Researcher: The target is a Nudix hydrolase domain-containing protein from an unclassified Cellulomonas: MKGTVEGRDRATRVAAYALCVDDGRVLLERWRSPNGPAWTLPGGALQFGEDPPTAVRREVLTRTSLVVEVRDVLGVDSWRASLVPSNRRSASTDTHAIRIVYAGRIVGGLLGDVDAAAERFGWVAVEALPHQLRAELVDSALAWAAVGALR

The starting minibinder is: SKDVDAALLPLMDIAMFMNINESTAIAEATETGYKATVKVENISDAKAEQLLKSMEVKFEDFLKPGQSADLSVDYIEPDGTKGKKTGRVKVN

The predicted pose of the binder on its target:
């Protein structure tokens, strides 16, 4: 008999995202949703040993073909969930995600150089966002950026 | 074959997108695919419906041809009301 699986693995993950605003528009990723396209910030999880700005640059480049200059941290939050596999090979994982949002500036590349990227990403007018389906992190990032601009 | 650990990843992605904190995602292999449940407190009935429908969309992308998933959201609203949403997805 294998040992007990009652123990829980604990994992802290870090993800990094960019808020890129240019001429009143923000670069967002389309996320397929039941009510049509929804928007989220470009970014993703850090690889082991990777600095957060490097992760942002990699995620933006590989997913959009755009080159982002990573600037100031706008904000950091955290998120938790338990992941419970009902099999005998895996333990449950209590996941704690740290999410870092940077201000970013696009300095190279062309959105749409890859067909999939053109369908997955777009420049969305900030003033249109209240009427768009979007991840809550988009609103947090814009709020953080507004506070940063007043300093 | 089935990969229960991999099935948890789309559930985590949805919860993070919707900023649904402190949820529990449970995945289980079945004869034809998967059973997946998200348990969460302090969520409105409308948001629980959105969560279930998002799970359906993600599992449409995750499942291999011939597989199915039985999906549920077990939730408690801010006023303590308990609820459950269920759905099923199959890919031919």
């Amino acid at each position: 008999m294998k040992g007990t699986v009652e123990g829980r693995d604990r994992a802290t993950r870090v993800a990094a995202y960019a808020l890129c605003v240019d001429d009143g528009r923000v670069l967002l990723e389309r996320w397929r949703s039941p009510n049509g396209p929804a928007w989220t910030l470009p970014g993703g999880a850090l690889q082991f040993g990777e600095d957060p700005p490097t992760a942002v640059r990699r995620e933006v480049l590989t997913r959009t073909s755009l080159v982002v200059e990573v600037r100031d941290v706008l904000g950091v939050d955290s998120w938790r969930a338990s992941l419970v596999p009902s099999n005998r090979r895996s333990a449950s994982t209590d996941t704690h995600a740290i999410r870092i949002v940077y201000a970013g500036r696009i300095v190279g590349g062309l959105l749409g150089d890859v067909d999939a990227a053109a369908e997955r990403f777009g420049w969305v007018a900030v003033e249109a966002l209240p009427h768009q389906l979007r991840a809550e992190l988009v609103d947090s990032a814009l709020a953080w950026a507004a506070v940063g601009a007043l300093r | 074959s089935k990969d229960v650990d991999a099935a948890l990843l789309p559930l985590m992605d949805i919860a993070m997108f919707m900023n649904i904190n402190e949820s529990t995602a449970i995945a289980e292999a079945t004869e034809t695919g998967y059973k997946a449940t998200v348990k969460v407190e302090n969520i409105s009935d409308a948001k629980a419906e959105q969560l279930l429908k998002s799970m359906e969309v993600k599992f449409e992308d995750f499942l291999k041809p011939g597989q199915s998933a039985d999906l549920s959201v077990d939730y408690i609203e801010p006023d303590g009301t308990k609820g459950k949403k269920t759905g099923r997805v199959k890919v031919n």

Modeller: All structures and effects here come from comparing computed predictions, and none is measured.

Researcher: What happens to predicted affinity with the binder replacements leucine 8 to phenylalanine and asparagine 19 to leucine?

Modeller: Predicted affinity falls sharply. In the first helix, Leu8 rests against the target's Leu83, Val84 and Pro85; the bulkier phenylalanine keeps Leu83 but trades the others for Thr93. In the following loop, Leu19 cannot make asparagine's hydrogen bond to target Glu136. The pose shifts, and either replacement could be responsible.

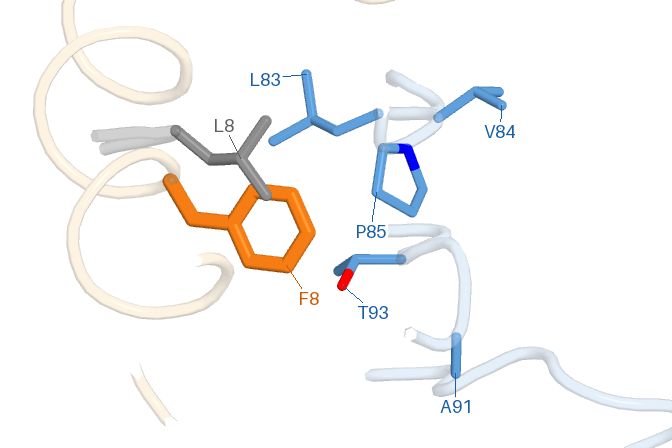
Leucine 8 to phenylalanine near target Leu83, Val84, Pro85 and Thr93, with the old side chain gray, the new one orange and the target blue. These views use one predicted model apiece and draw its polar contacts as dashes; the text counts only contacts that most of the models share.

Researcher: Does serine 23 to proline make the binder less effective in the prediction?

Modeller: No, it is predicted to bind better. This loop position keeps its backbone hydrogen bond to target Ser82, while the proline ring adds packing against Trp79 and Ala81. That probably outweighs the lost salt bridge between binder Lys47 and target Glu136. This becomes the baseline.

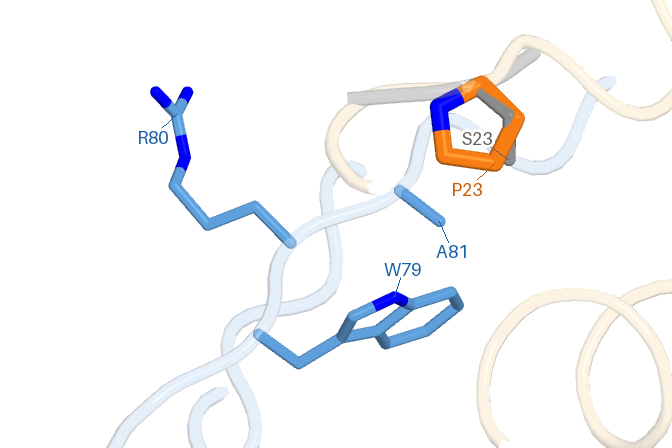
Serine 23 to proline beside target Trp79, Arg80 and Ala81.

Researcher: True or false: methionine 12 to threonine, proline 23 to serine, lysine 53 to leucine and valine 57 to glutamate together cost predicted binding.

Modeller: True, much predicted binding is lost, and the binder has no reliable placement. In the baseline, Met12 and Pro23 touch target Trp79, while the second helix's Lys53 and Val57 touch target Pro34. Losing nonpolar surface may matter, but no single replacement can be blamed.

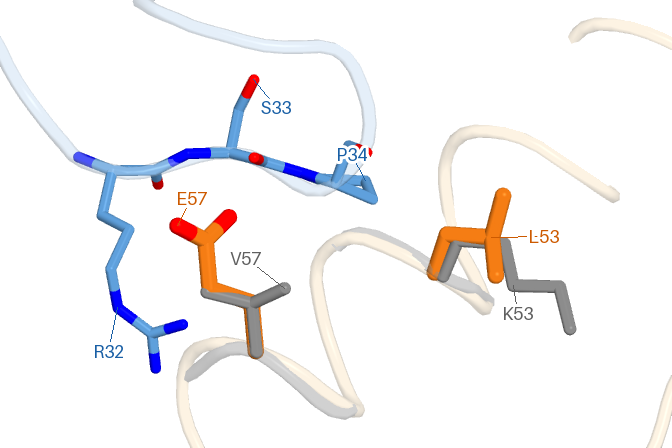
Valine 57 to glutamate and lysine 53 to leucine, overlaid on the earlier pose near target Arg32, Ser33 and Pro34.

Researcher: How does modelled affinity respond to aspartate 13 to glutamate, alanine 15 to valine, phenylalanine 17 to glutamate and glutamate 60 to histidine?

Modeller: Modelled affinity drops steeply, with no dependable pose. Phe17, in the first helix, ordinarily nestles among target Trp31, Ala38, Thr40, Arg134 and Ala135, where burying a charge is probably costly. Valine might also crowd target Trp79, and histidine gives up Glu60's salt bridge to target Arg32.

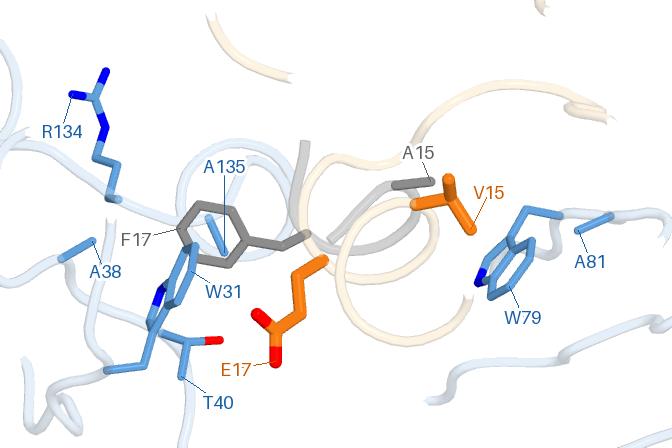
Phenylalanine 17 to glutamate and alanine 15 to valine near target Trp31, Ala38, Thr40 and Trp79.

Researcher: Do phenylalanine 17 to tyrosine, asparagine 19 to glutamate, alanine 25 to arginine and isoleucine 26 to glutamine weaken predicted binding?

Modeller: Yes, predicted binding is far weaker, and the pose is uncertain. Glu19 would put a negative charge beside target Glu136, and Gln26 replaces a hydrophobic contact between the binder's first strand and target Val84. Both are plausible causes, though neither is isolated.

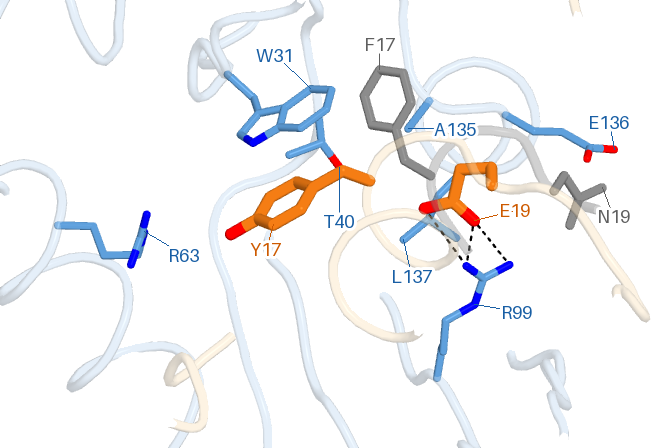
Phenylalanine 17 to tyrosine and asparagine 19 to glutamate near target Trp31, Thr40, Arg99 and Glu136.

Researcher: True or false: proline 10 to leucine, lysine 39 to glutamate, valine 57 to isoleucine and lysine 58 to glutamine cost predicted binding.

Modeller: False; predicted binding grows. Position 39, in the second strand, goes from no lasting contact to a salt bridge with target Arg89. Ile57 keeps valine's packing along target Arg32 to Pro34, Gln58 stays against Trp31, and both add hydrogen bonds to Arg32. Position 10 makes no consistent contact either way. The credit cannot be divided, and all four enter the baseline.

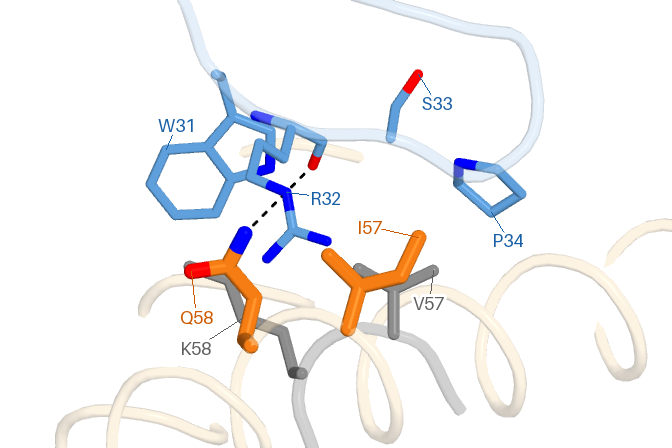
Valine 57 to isoleucine and lysine 58 to glutamine along target Trp31, Arg32, Ser33 and Pro34.

Researcher: What does isoleucine 26 to lysine do to predicted affinity?

Modeller: Predicted affinity falls a long way. Isoleucine touches target Val84 and Asn87, whereas lysine keeps only Val84, and binder Glu39 loses its salt bridge. A positive charge probably sits poorly near target Arg88 and Arg89.

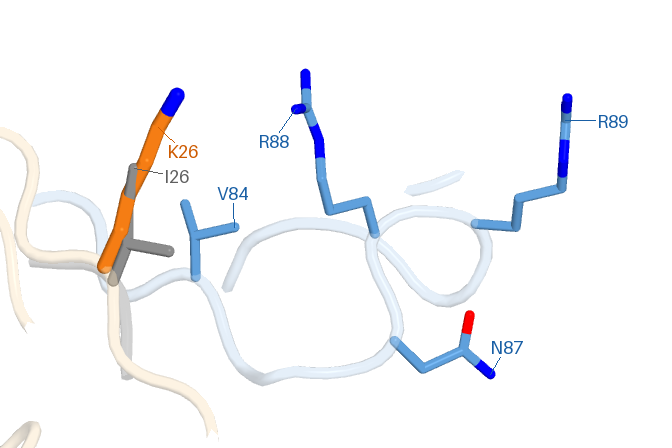
Isoleucine 26 to lysine beside target Val84, Asn87, Arg88 and Arg89.

Researcher: Is the binder modelled as less effective with glutamate 22 to proline and aspartate 61 to valine?

Modeller: Yes, it is expected to bind far less well. Proline has no amide hydrogen to donate, and the loop's backbone hydrogen bond to target Arg80 disappears. In the second helix, uncharged Val61 forfeits aspartate's salt bridge to target Arg32. Either loss could matter.

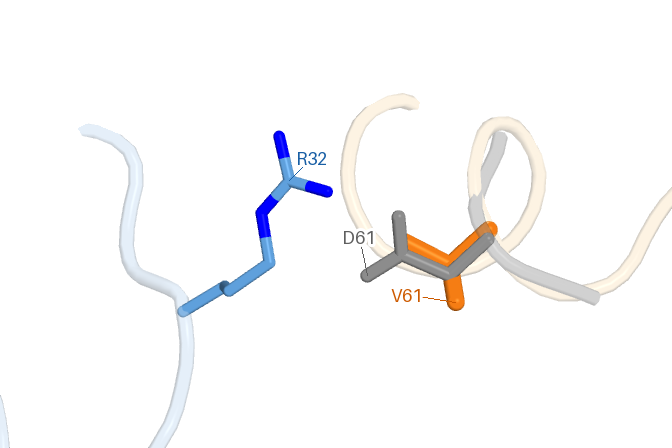
Aspartate 61 to valine beside target Arg32.

Researcher: True or false: serine 72 to glutamate costs predicted binding.

Modeller: False; predicted binding stays about the same. Neither side chain at this third-strand position keeps contact with the target. The baseline retains serine.

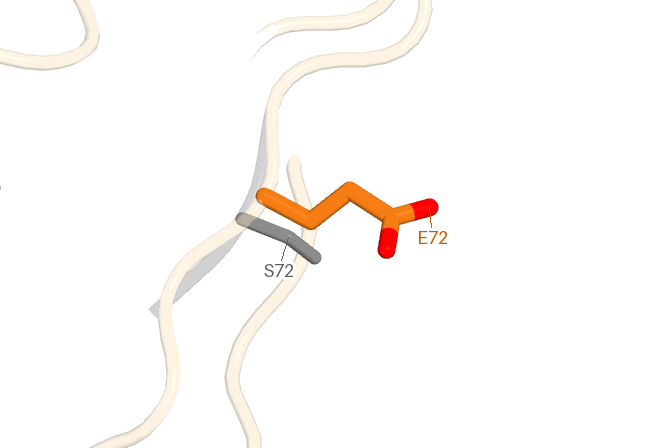
Serine 72 to glutamate, with no target residue close enough to draw.

Researcher: Where does computed affinity go with alanine 27 to glycine and glutamate 60 to asparagine?

Modeller: Computed affinity falls. Gly27 preserves the backbone pairing with target Val84 and Ser86, but its flexibility may loosen the strand, since neighbouring Ile26 and Glu28 lose contacts. Asn60 also gives up the salt bridge to target Arg32, so the cause remains open.

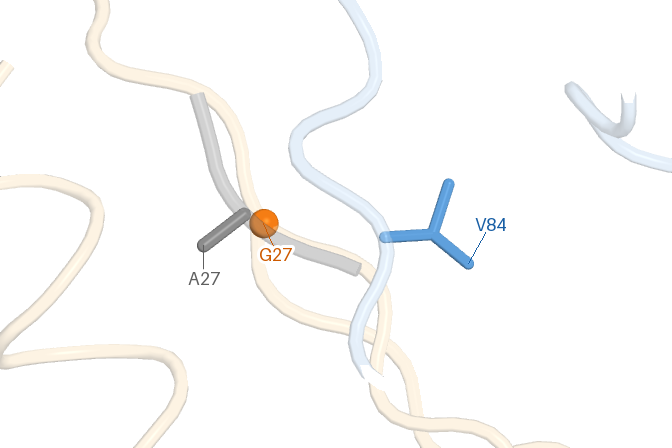
Alanine 27 to glycine beside target Val84.

Researcher: Does phenylalanine 17 to asparagine alone make predicted binding weaker?

Modeller: Yes, predicted binding weakens. Asparagine still reaches target Trp31 but loses Ala38, Thr40 and Ala135. A small polar side chain seems ill suited to this largely nonpolar pocket.

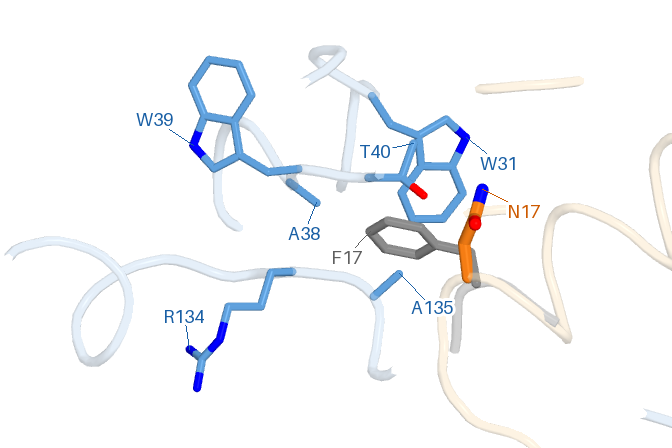
Phenylalanine 17 to asparagine among target Trp31, Ala38, Thr40 and Ala135.

Researcher: True or false: methionine 12 to isoleucine costs predicted binding.

Modeller: True, predicted binding is lost. Isoleucine keeps target Trp79 and Leu83 and even adds Ala81, so the contacts do not explain it. Branching near the backbone may suit this helix position less well.

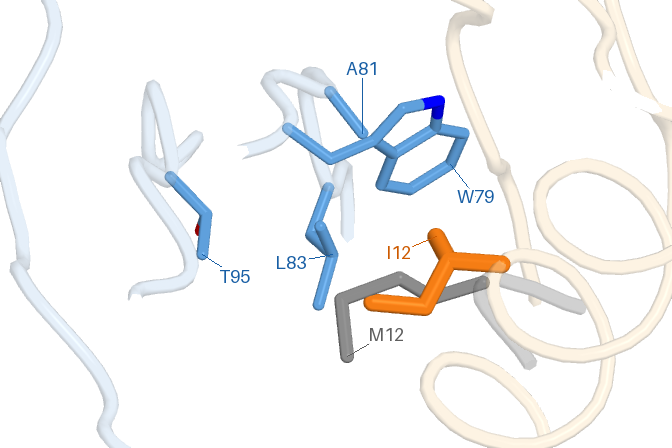
Methionine 12 to isoleucine near target Trp79, Ala81 and Leu83.

Researcher: What happens to predicted affinity with phenylalanine 17 to leucine and alanine 25 to leucine?

Modeller: Predicted affinity rises. Leu17 lets go of target Thr40 and Ala135 but stays hydrophobic against Trp31 and Ala38. Leu25 keeps the backbone pairing with target Ser82 and Val84 and adds packing on Ala81. Nearby, binder Asn19 gains a hydrogen bond to the backbone of target Arg134. Neither leucine can be credited alone, and both join the baseline.

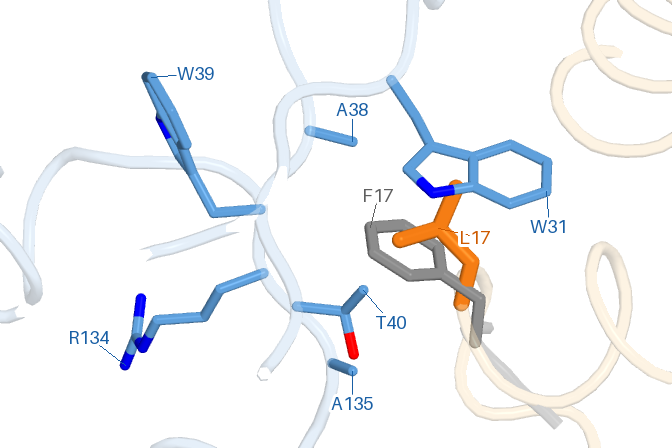
Phenylalanine 17 to leucine among target Trp31, Ala38, Thr40 and Ala135.

Researcher: Do methionine 16 to alanine and glutamate 28 to glutamine leave the binder less effective in the model?

Modeller: No, it is predicted to be about equally effective. Ala16 still touches target Trp79 and Gln28 still touches Ser86, suggesting that neither methionine's length nor glutamate's charge is essential. The baseline stands.

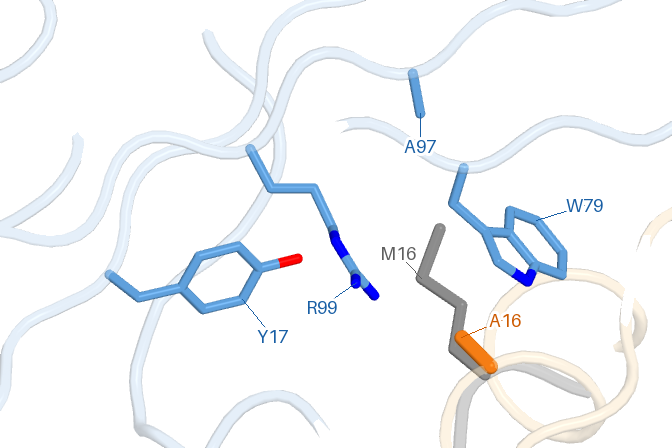
Methionine 16 to alanine near target Tyr17, Trp79, Ala97 and Arg99.

Researcher: True or false: leucine 8 to alanine, leucine 10 to arginine, aspartate 13 to glutamine and glutamate 22 to alanine cost predicted binding.

Modeller: True, predicted binding drops heavily. Ala8 only grazes target Leu83 and loses Val84 and Pro85, while Arg10 scarcely reaches Trp31, which Leu10 contacts in this baseline. Positions 13 and 22 keep similar contacts. Lost hydrophobic packing is a likely cause, though unisolated.

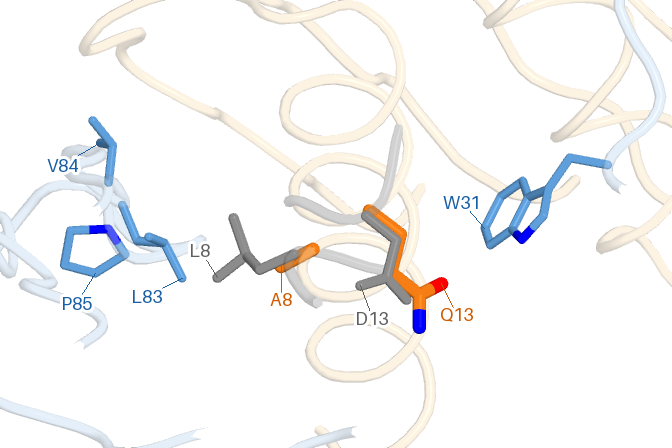
Leucine 8 to alanine and aspartate 13 to glutamine near target Trp31, Leu83, Val84 and Pro85.

Researcher: Which design is best overall?

Modeller: The one carrying Leu10, Leu17, Pro23, Leu25, Glu39, Ile57 and Gln58 has a confident modelled interface and is predicted to bind far better than the start: SKDVDAALLLLMDIAMLMNINEPTLIAEATETGYKATVEVENISDAKAEQLLKSMEIQFEDFLKPGQSADLSVDYIEPDGTKGKKTGRVKVN

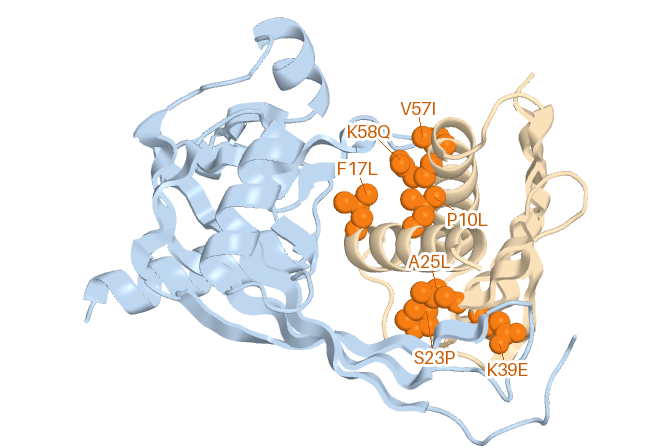
The final complex, with the target pale blue, the binder pale orange and side chains that differ from the start as orange spheres.

Researcher: What does this target want from a binder?

Modeller: The predictions favor backbone pairing of binder positions 23, 25 and 27 with target Ser82 to Ser86, reinforced by Pro23 and hydrophobic side chains at 25 and 26. In the first helix, they favor Leu8 and Met12 against target Leu83, and a nonpolar residue at 17 against Trp31 and Ala38.

The favored polar contacts, though never tested singly, are Asn19 near target Glu136, Glu39 with Arg89, and Gln58 and Asp61 with Arg32, where Ile57 also packs.

The predictions argue against lysine at 26, asparagine at 17 and isoleucine at 12, and more tentatively against resizing Leu8, proline at 22 or glycine at 27. Positions 16, 28 and 72 appear more tolerant.